Side-chain replacements in a minibinder against an HxlR-type protein

The target is an HTH hxlR-type domain-containing protein from unclassified Candidatus Gracilibacteria: MKKPIKQEITEHEKEYCPFTQLIHFLSKKWIIIIIKSISDGCKSFSTIEKNLVGVNPRILSNRLKELQEMGFVKKKIISETPLKAIYCLTKKGESLSKHIDSISSWAKENMKK

The starting binder has 88 residues in four helices: SEEELERVFAEGLELTVQIYKADSPEEFNEYVEERYKYYSKQGITAEQLKEGLSLMKEMAKEYFPDYAEELERYYNHVEERVEELANQ

Predicted structure:
């Protein structure tokens, strides 16, 4: 049986497969750039926003929440009056950052034209 | 170039999804040939492609340990096909 070129896998199958779900998540806009933005130290929301030219703050907030849920980022409250928070990579997030750095170096070396 | 990095990363991950969902590695040989020709026209060699594939493979195996043997087999097939195309 031949598969159609553009046949979409059912949304149910995509959502149930942890492999496909994680890959789809890592492919979302801003995800790897957020990881890169925090790679050299914890950052506030506003600092991350400045580094991500063109990002909608609501989208950034959702991405950071998703990154926390997936275990790549943790939010630290450093003051409650006034409320101040920073975002840091977890150990899992630090490992992902190293992979991103390797792939980025490869891309810069081979695709800079 | 952050957009270029995002695109490269997403393409590598999408290739992995399409390979995994195929019934066999041979089903995507035409896809691999098409992508090889695309990158070859941009001056990227088979060795450089295999290097990039290896980086993606190692990342995938770390985050998908339950699928590590299958990922290894599929990425090895892609690398072999790239080598075959380079020797034509």
């Amino acid at each position: 049986m031949k598969k159609p070129i553009k046949q979409e896998i059912t949304e149910h199958e995509k959502e149930y497969c942890p492999f496909t779900q994680l890959i789809h998540f890592l492919s979302k806009k801003w995800i790897i750039i957020i990881i890169k933005s925090i790679s050299d130290g914890c950052k506030s929301f506003s600092t991350i926003e400045k580094n991500l030219v063109g990002v909608n703050p609501r989208i950034l907030s959702n991405r950071l929440k998703e990154l926390q849920e997936m275990g790549f980022v943790k939010k630290k409250i450093i003051s409650e009056t006034p409320l101040k928070a920073i975002y840091c990579l977890t150990k899992k997030g630090e490992s992902l950052s190293k992979h991103i750095d390797s792939i980025s170096s490869w891309a810069k070396e081979n695709m800079k034209k | 170039s952050e957009e270029e990095l995002e695109r490269v990363f997403a393409e590598g991950l999408e290739l992995t999804v399409q390979i995994y969902k195929a019934d066999s590695p041979e089903e995507f040989n035409e896809y691999v040939e098409e992508r090889y020709k695309y990158y070859s026209k941009q001056g990227i060699t088979a060795e450089q492609l295999k290097e990039g594939l290896s980086l993606m493979k190692e990342m995938a195996k770390e985050y998908f340990p339950d699928y590590a043997e299958e990922l290894e087999r599929y990425y090895n097939h892609v690398e072999e096909r790239v080598e075959e195309l380079a020797n034509q």

The site is a largely nonpolar, helical surface, with target Phe19, Leu22 and Ile23 at one end and Ile103, Trp106 and Met111 at the other. The binder lays helices 1 and 3 across it, and the loop after helix 3 reaches the Phe19 end. Every structure and binding effect described here is computed rather than measured.

With Met56 to Phe, predicted binding comes out stronger than for the starting binder. Both side chains reach from helix 3 to target Ile103, so the gain probably comes from a broader, stiffer group fitting the same partner better. This design becomes the parent, the base for further replacements.

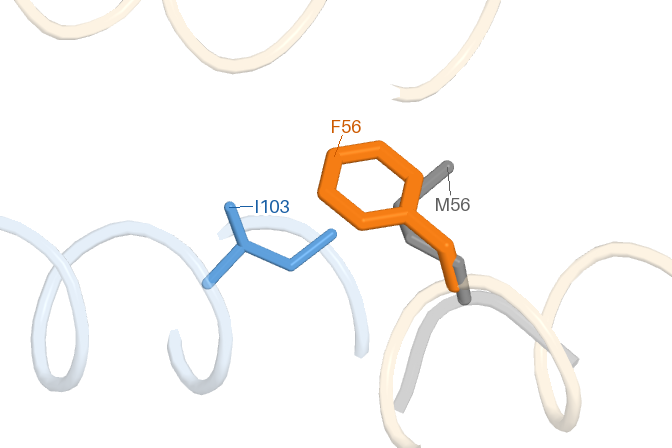
Met56 to Phe beside target Ile103, with the old side chain gray, the new one orange and target residues blue. These views use one predicted model apiece and draw its polar contacts as dashes; a bond that most other predictions lack is treated as absent in the text.

Val17 to Glu is expected to improve binding. The valine in helix 1 rests on target Ile23, whereas the longer glutamate hydrogen-bonds to target His24, and binder Thr16 picks up Ile23. The binder seems to gain a polar partner while keeping the nonpolar one covered. Glu17 is carried forward.

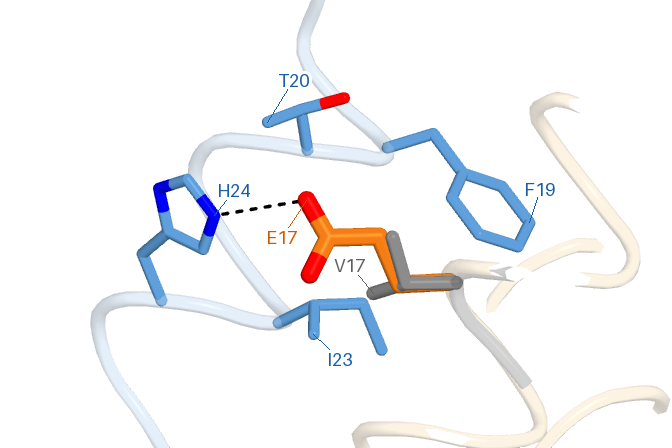
Val17 to Glu with target Phe19, Thr20, Ile23 and His24.

Put simply, Tyr63 to Leu makes the modelled binder stick more tightly. In helix 3, the tyrosine touches target Leu22, Phe72, Lys92 and Leu96, hydrogen-bonding to the backbone of the last two. Leucine gives up those bonds and settles against target Leu22 and Leu26, while binder Met59 gains target Leu96. A compact aliphatic group apparently suits this leucine-rich patch, even though helix 1 sheds some contacts. Leu63 stays.

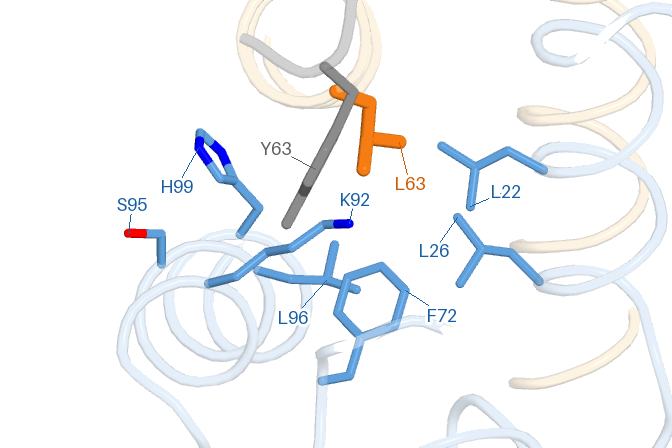
Tyr63 to Leu among target Leu22, Leu26, Lys92 and Leu96.

Introducing Phe9 to Tyr, Gln42 to Arg, Gln48 to Met and Phe64 to Leu lowers predicted affinity sharply. Tyr9 adds hydrogen bonds to target Ser104 and the Ile100 backbone, and position 42 makes no lasting contact either way. Met48 loses the hydrogen bond to target Asn110, and Leu64 loses target Ile23. Burying a hydroxyl may cost more than its bonds repay, but this design cannot apportion the loss.

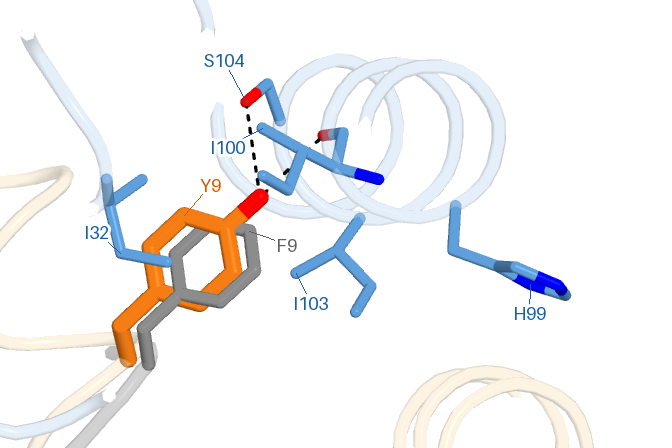
Phe9 to Tyr with target Ile32, Ile100, Ile103 and Ser104.

Here's my read on Phe64 to Leu alone: probably a loss in affinity, as computed. The ring in this binder loop spans target Phe19, Leu22 and Ile23. Leucine misses Ile23, and neighbouring binder Leu63 slips off target Leu26. Being nonpolar seems insufficient without the ring's breadth, and the parent keeps Phe64.

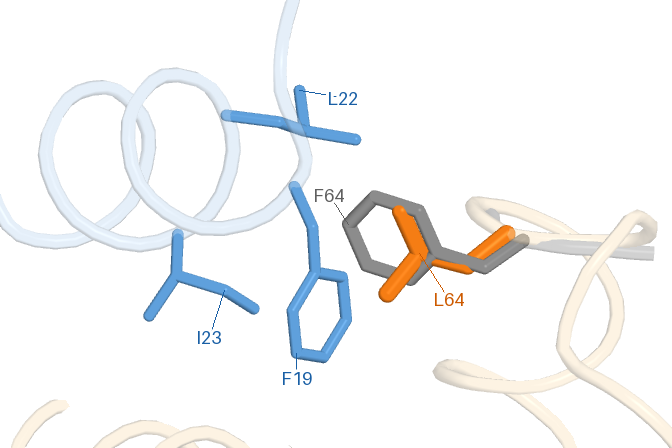
Phe64 to Leu against target Phe19, Leu22 and Ile23.

With Leu13 to Phe, computed binding comes out about equal to the parent's. This helix 1 position holds target Ile23 and Leu26 either way and trades Ser27 for Ile32. There appears to be room for a ring but no reward for one, so Leu13 remains.

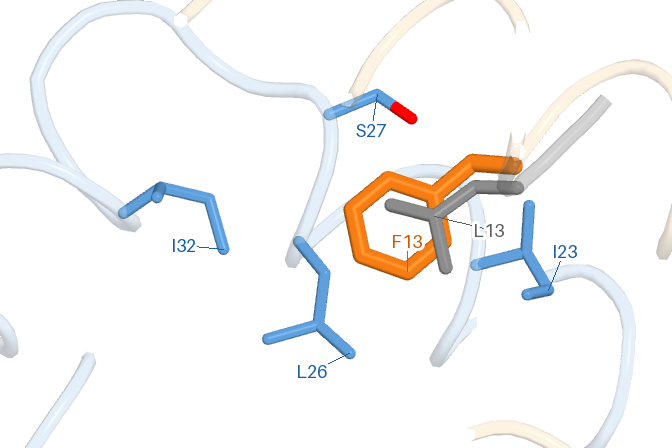
Leu13 to Phe with target Ile23, Leu26, Ser27 and Ile32.

Glu70 to Asp is expected to leave binding as is. From helix 4, glutamate touches target Met1 and Lys2, while the shorter acid reaches only Met1. Chain ends are often mobile, so that contact may be worth little. The parent is unchanged.

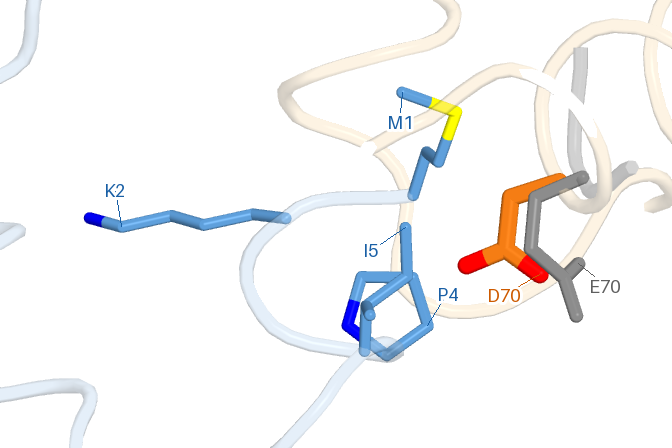
Glu70 to Asp near target Met1 and Lys2.

Together, Glu2 to Asn, Tyr20 to Leu, Gly52 to Ala and Glu70 to Lys make the binder stick more tightly in the prediction. Ala52 puts a methyl against target Trp106, which glycine only grazes, and alanine also favors a helix. Asn2 keeps target Ile33, Leu20 keeps target Phe19 while releasing Met1 and Cys17, and Lys70 lets go of the target's N-terminus. Binder Glu17 and Lys21 now meet target Phe19, and Glu17 hydrogen-bonds to target Thr20. No single replacement can claim the gain, and all four pass into the new parent.

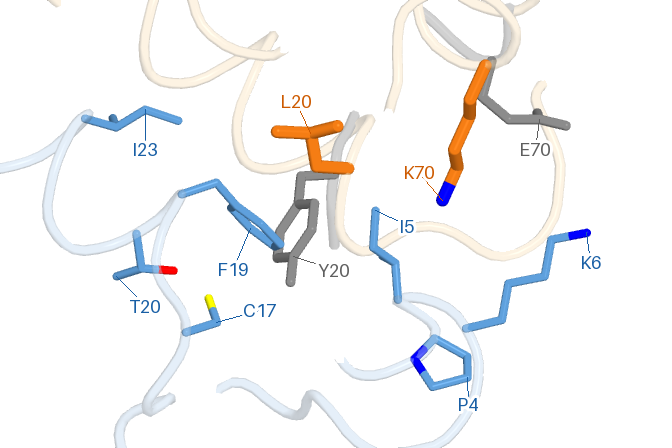
Tyr20 to Leu and Glu70 to Lys with target Ile5, Cys17, Phe19 and Thr20.

Introducing Phe9 to Val keeps predicted affinity about level. Valine still touches target Ile32 and Ile103 but falls short of Ile100. Nearby on helix 1, binder Leu5 and Val8 close onto target Ile103, which may make up for the missing bulk. The parent retains Phe9.

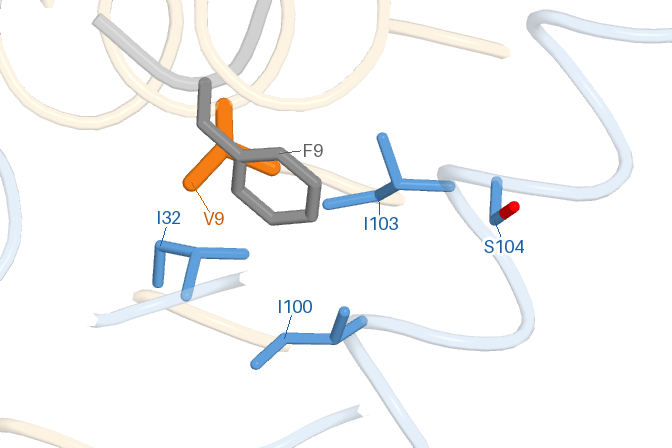
Phe9 to Val with target Ile32, Ile100 and Ile103.

My read on the prediction for Lys70 to Arg is probably no real difference. Both side chains are long and positive, and neither holds a steady contact with the target, so the interface has little to register. Lys70 stays.

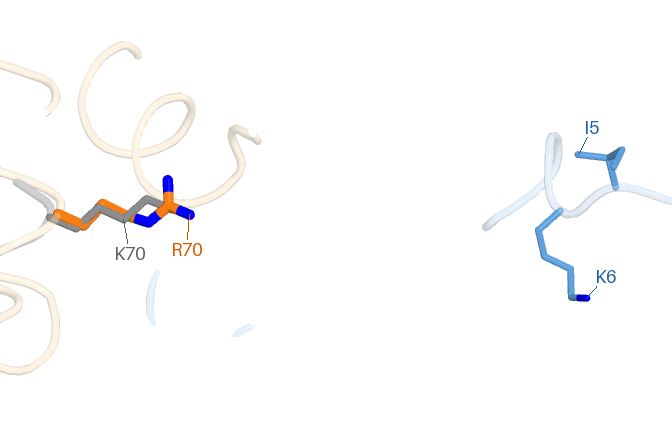
Lys70 to Arg near target Ile5 and Lys6.

With Asn2 to Tyr, Phe56 to Met, Phe64 to Leu and Tyr67 to Trp, modelled binding comes out weaker than for the parent. Tyr2 adds target Trp30 and a hydrogen bond to the Asn51 backbone, and Trp67 spreads over target Glu15, Tyr16 and Phe19. But the binder shifts, Leu64 holds only target Phe19, and Glu17 loses its bond to target Thr20. Met56 and Leu64 each fare worse than phenylalanine in single comparisons, which makes them plausible contributors.

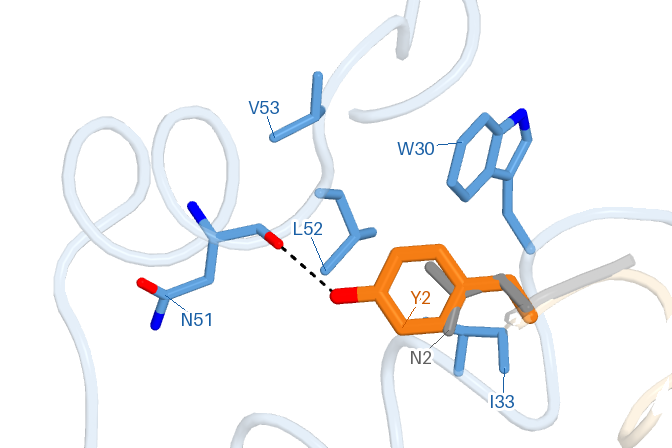
Asn2 to Tyr with target Trp30, Ile33 and Asn51.

The combination of Glu6 to Tyr, Thr16 to Trp, Glu62 to Asn and Phe64 to Leu is expected to weaken binding. Tyr6 cannot form the salt bridge to target Lys29, the bulky Trp16 only brushes target Phe19, and Asn62 adds a hydrogen bond to target Ser95. Leu64 gains target Pro18 but again misses Ile23. The binder sits differently, with Glu17 and Lys21 coming off target Phe19. Leu64 is a suspect, though the others may share the cost.

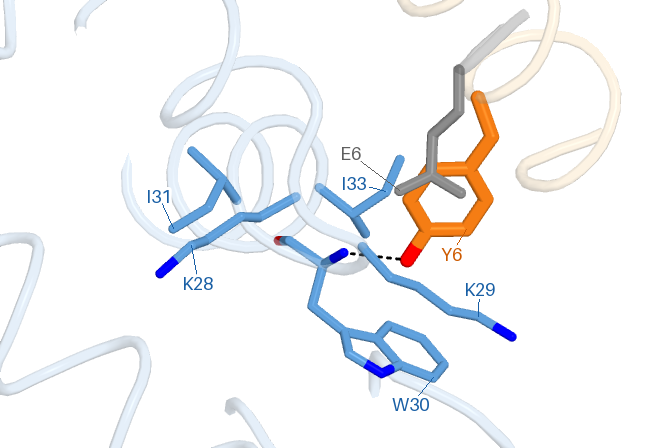
Glu6 to Tyr with target Lys29, Trp30 and Ile33.

Put simply, Phe9 to Tyr, Lys21 to Ile, Leu55 to Val and Phe56 to Val are predicted to make the binder stick far less tightly. The complex cannot be placed reliably, so contacts offer no explanation. In the parent, Leu55 and Phe56 both cover target Ile103, and Leu55 also meets Ser102 and Trp106. Two short, branched valines could thin that packing and destabilize helix 3, but that is conjecture.

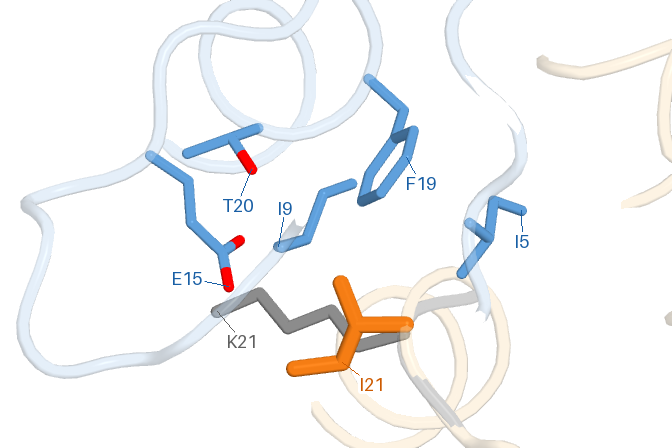
Lys21 to Ile, laid onto the parent's pose, near target Ile9 and Phe19.

Introducing Lys21 to Glu leaves computed affinity much as it was. This helix 1 side chain loses target Ile9 but stays on Phe19. Since the charge reverses without clear effect, any contribution probably comes from its carbon chain. Lys21 is retained.

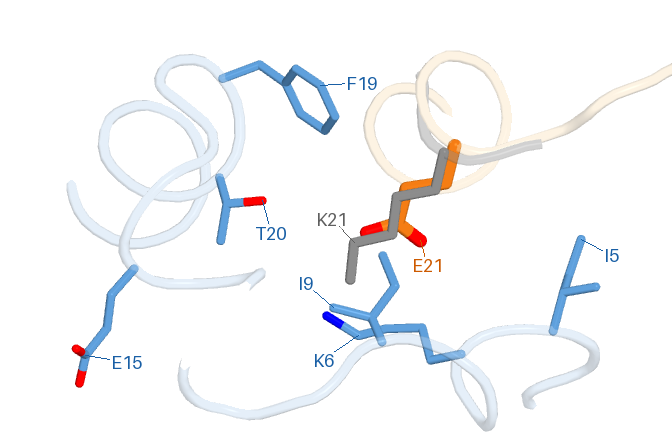
Lys21 to Glu near target Ile9, Glu15 and Phe19.

Here's my read on Glu6 to Gln: probably no real difference in predicted affinity. The salt bridge to target Lys29 goes, while the hydrogen bond to the target's Trp30 backbone and the contact with Ile33 survive. The charge pair seems dispensable, as is common where water competes for it. The parent keeps Glu6.

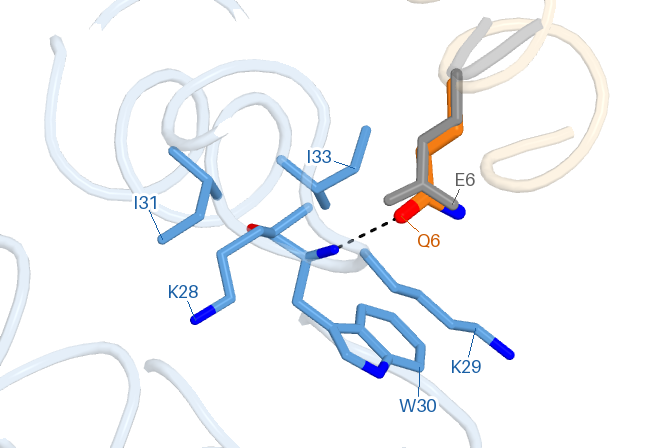
Glu6 to Gln with target Lys29, Trp30 and Ile33.

With Glu3 to Asp, Glu4 to Asp, Asp23 to Asn and Glu58 to Leu, predicted binding comes out about equal to the parent's. Asp3 gains a salt bridge to target Lys29, Asp4 and Asn23 have no stable partner, and position 58 still only skims target His99. These positions look peripheral, and the replacements are not kept.

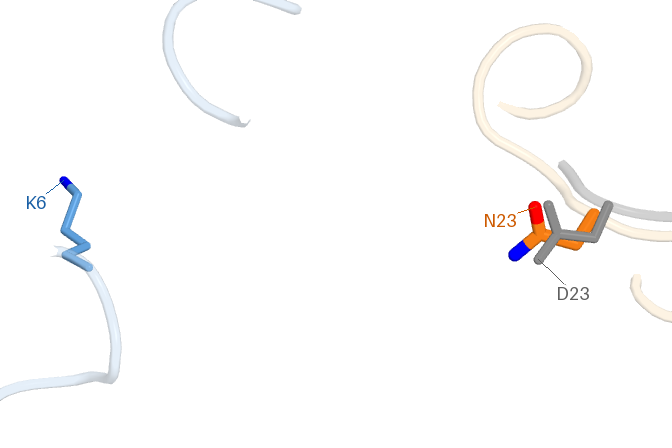
Asp23 to Asn near target Lys6.

The best design overall carries Glu2 to Asn, Val17 to Glu, Tyr20 to Leu, Gly52 to Ala, Met56 to Phe, Tyr63 to Leu and Glu70 to Lys. Its interface is confidently modelled, and it is predicted to bind far better than the start: SNEELERVFAEGLELTEQILKADSPEEFNEYVEERYKYYSKQGITAEQLKEALSLFKEMAKELFPDYAEKLERYYNHVEERVEELANQ

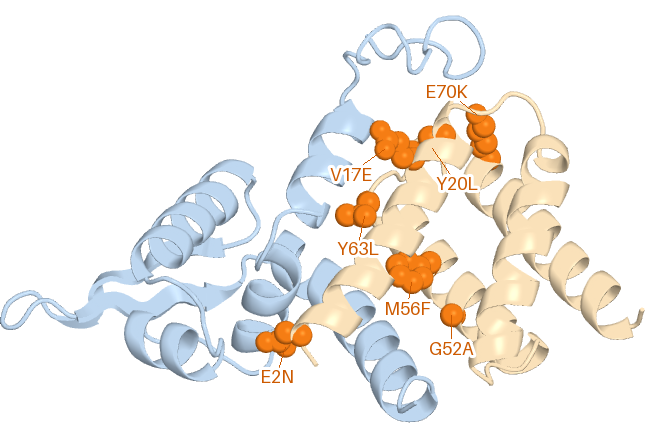
The whole complex, target pale blue and binder pale orange, with side chains that differ from the start as orange spheres.

The predictions favor a well-fitted nonpolar face with polar groups at its edges. On the binder, that means Phe64 across target Phe19, Leu22 and Ile23, leucine rather than tyrosine at 63 among the target's leucines, and phenylalanine rather than methionine at 56 on target Ile103. They also prefer glutamate to valine at 17, within hydrogen-bonding reach of target Thr20 or His24. Binder Leu20 on target Phe19, Ala52 and Leu55 on target Trp106, and Gln48 on target Asn110 belong to the favored interface, though none is tested alone.

Binder positions 9 and 13 tolerate some change in nonpolar size, and the charges at 6 and 21 appear to matter little. The clearest thing to avoid is shrinking Phe64 to leucine. Tyrosine at 9, valines at 55 and 56, and extra aromatic bulk around the rim also deserve caution, although their predicted losses come only in combination with other replacements.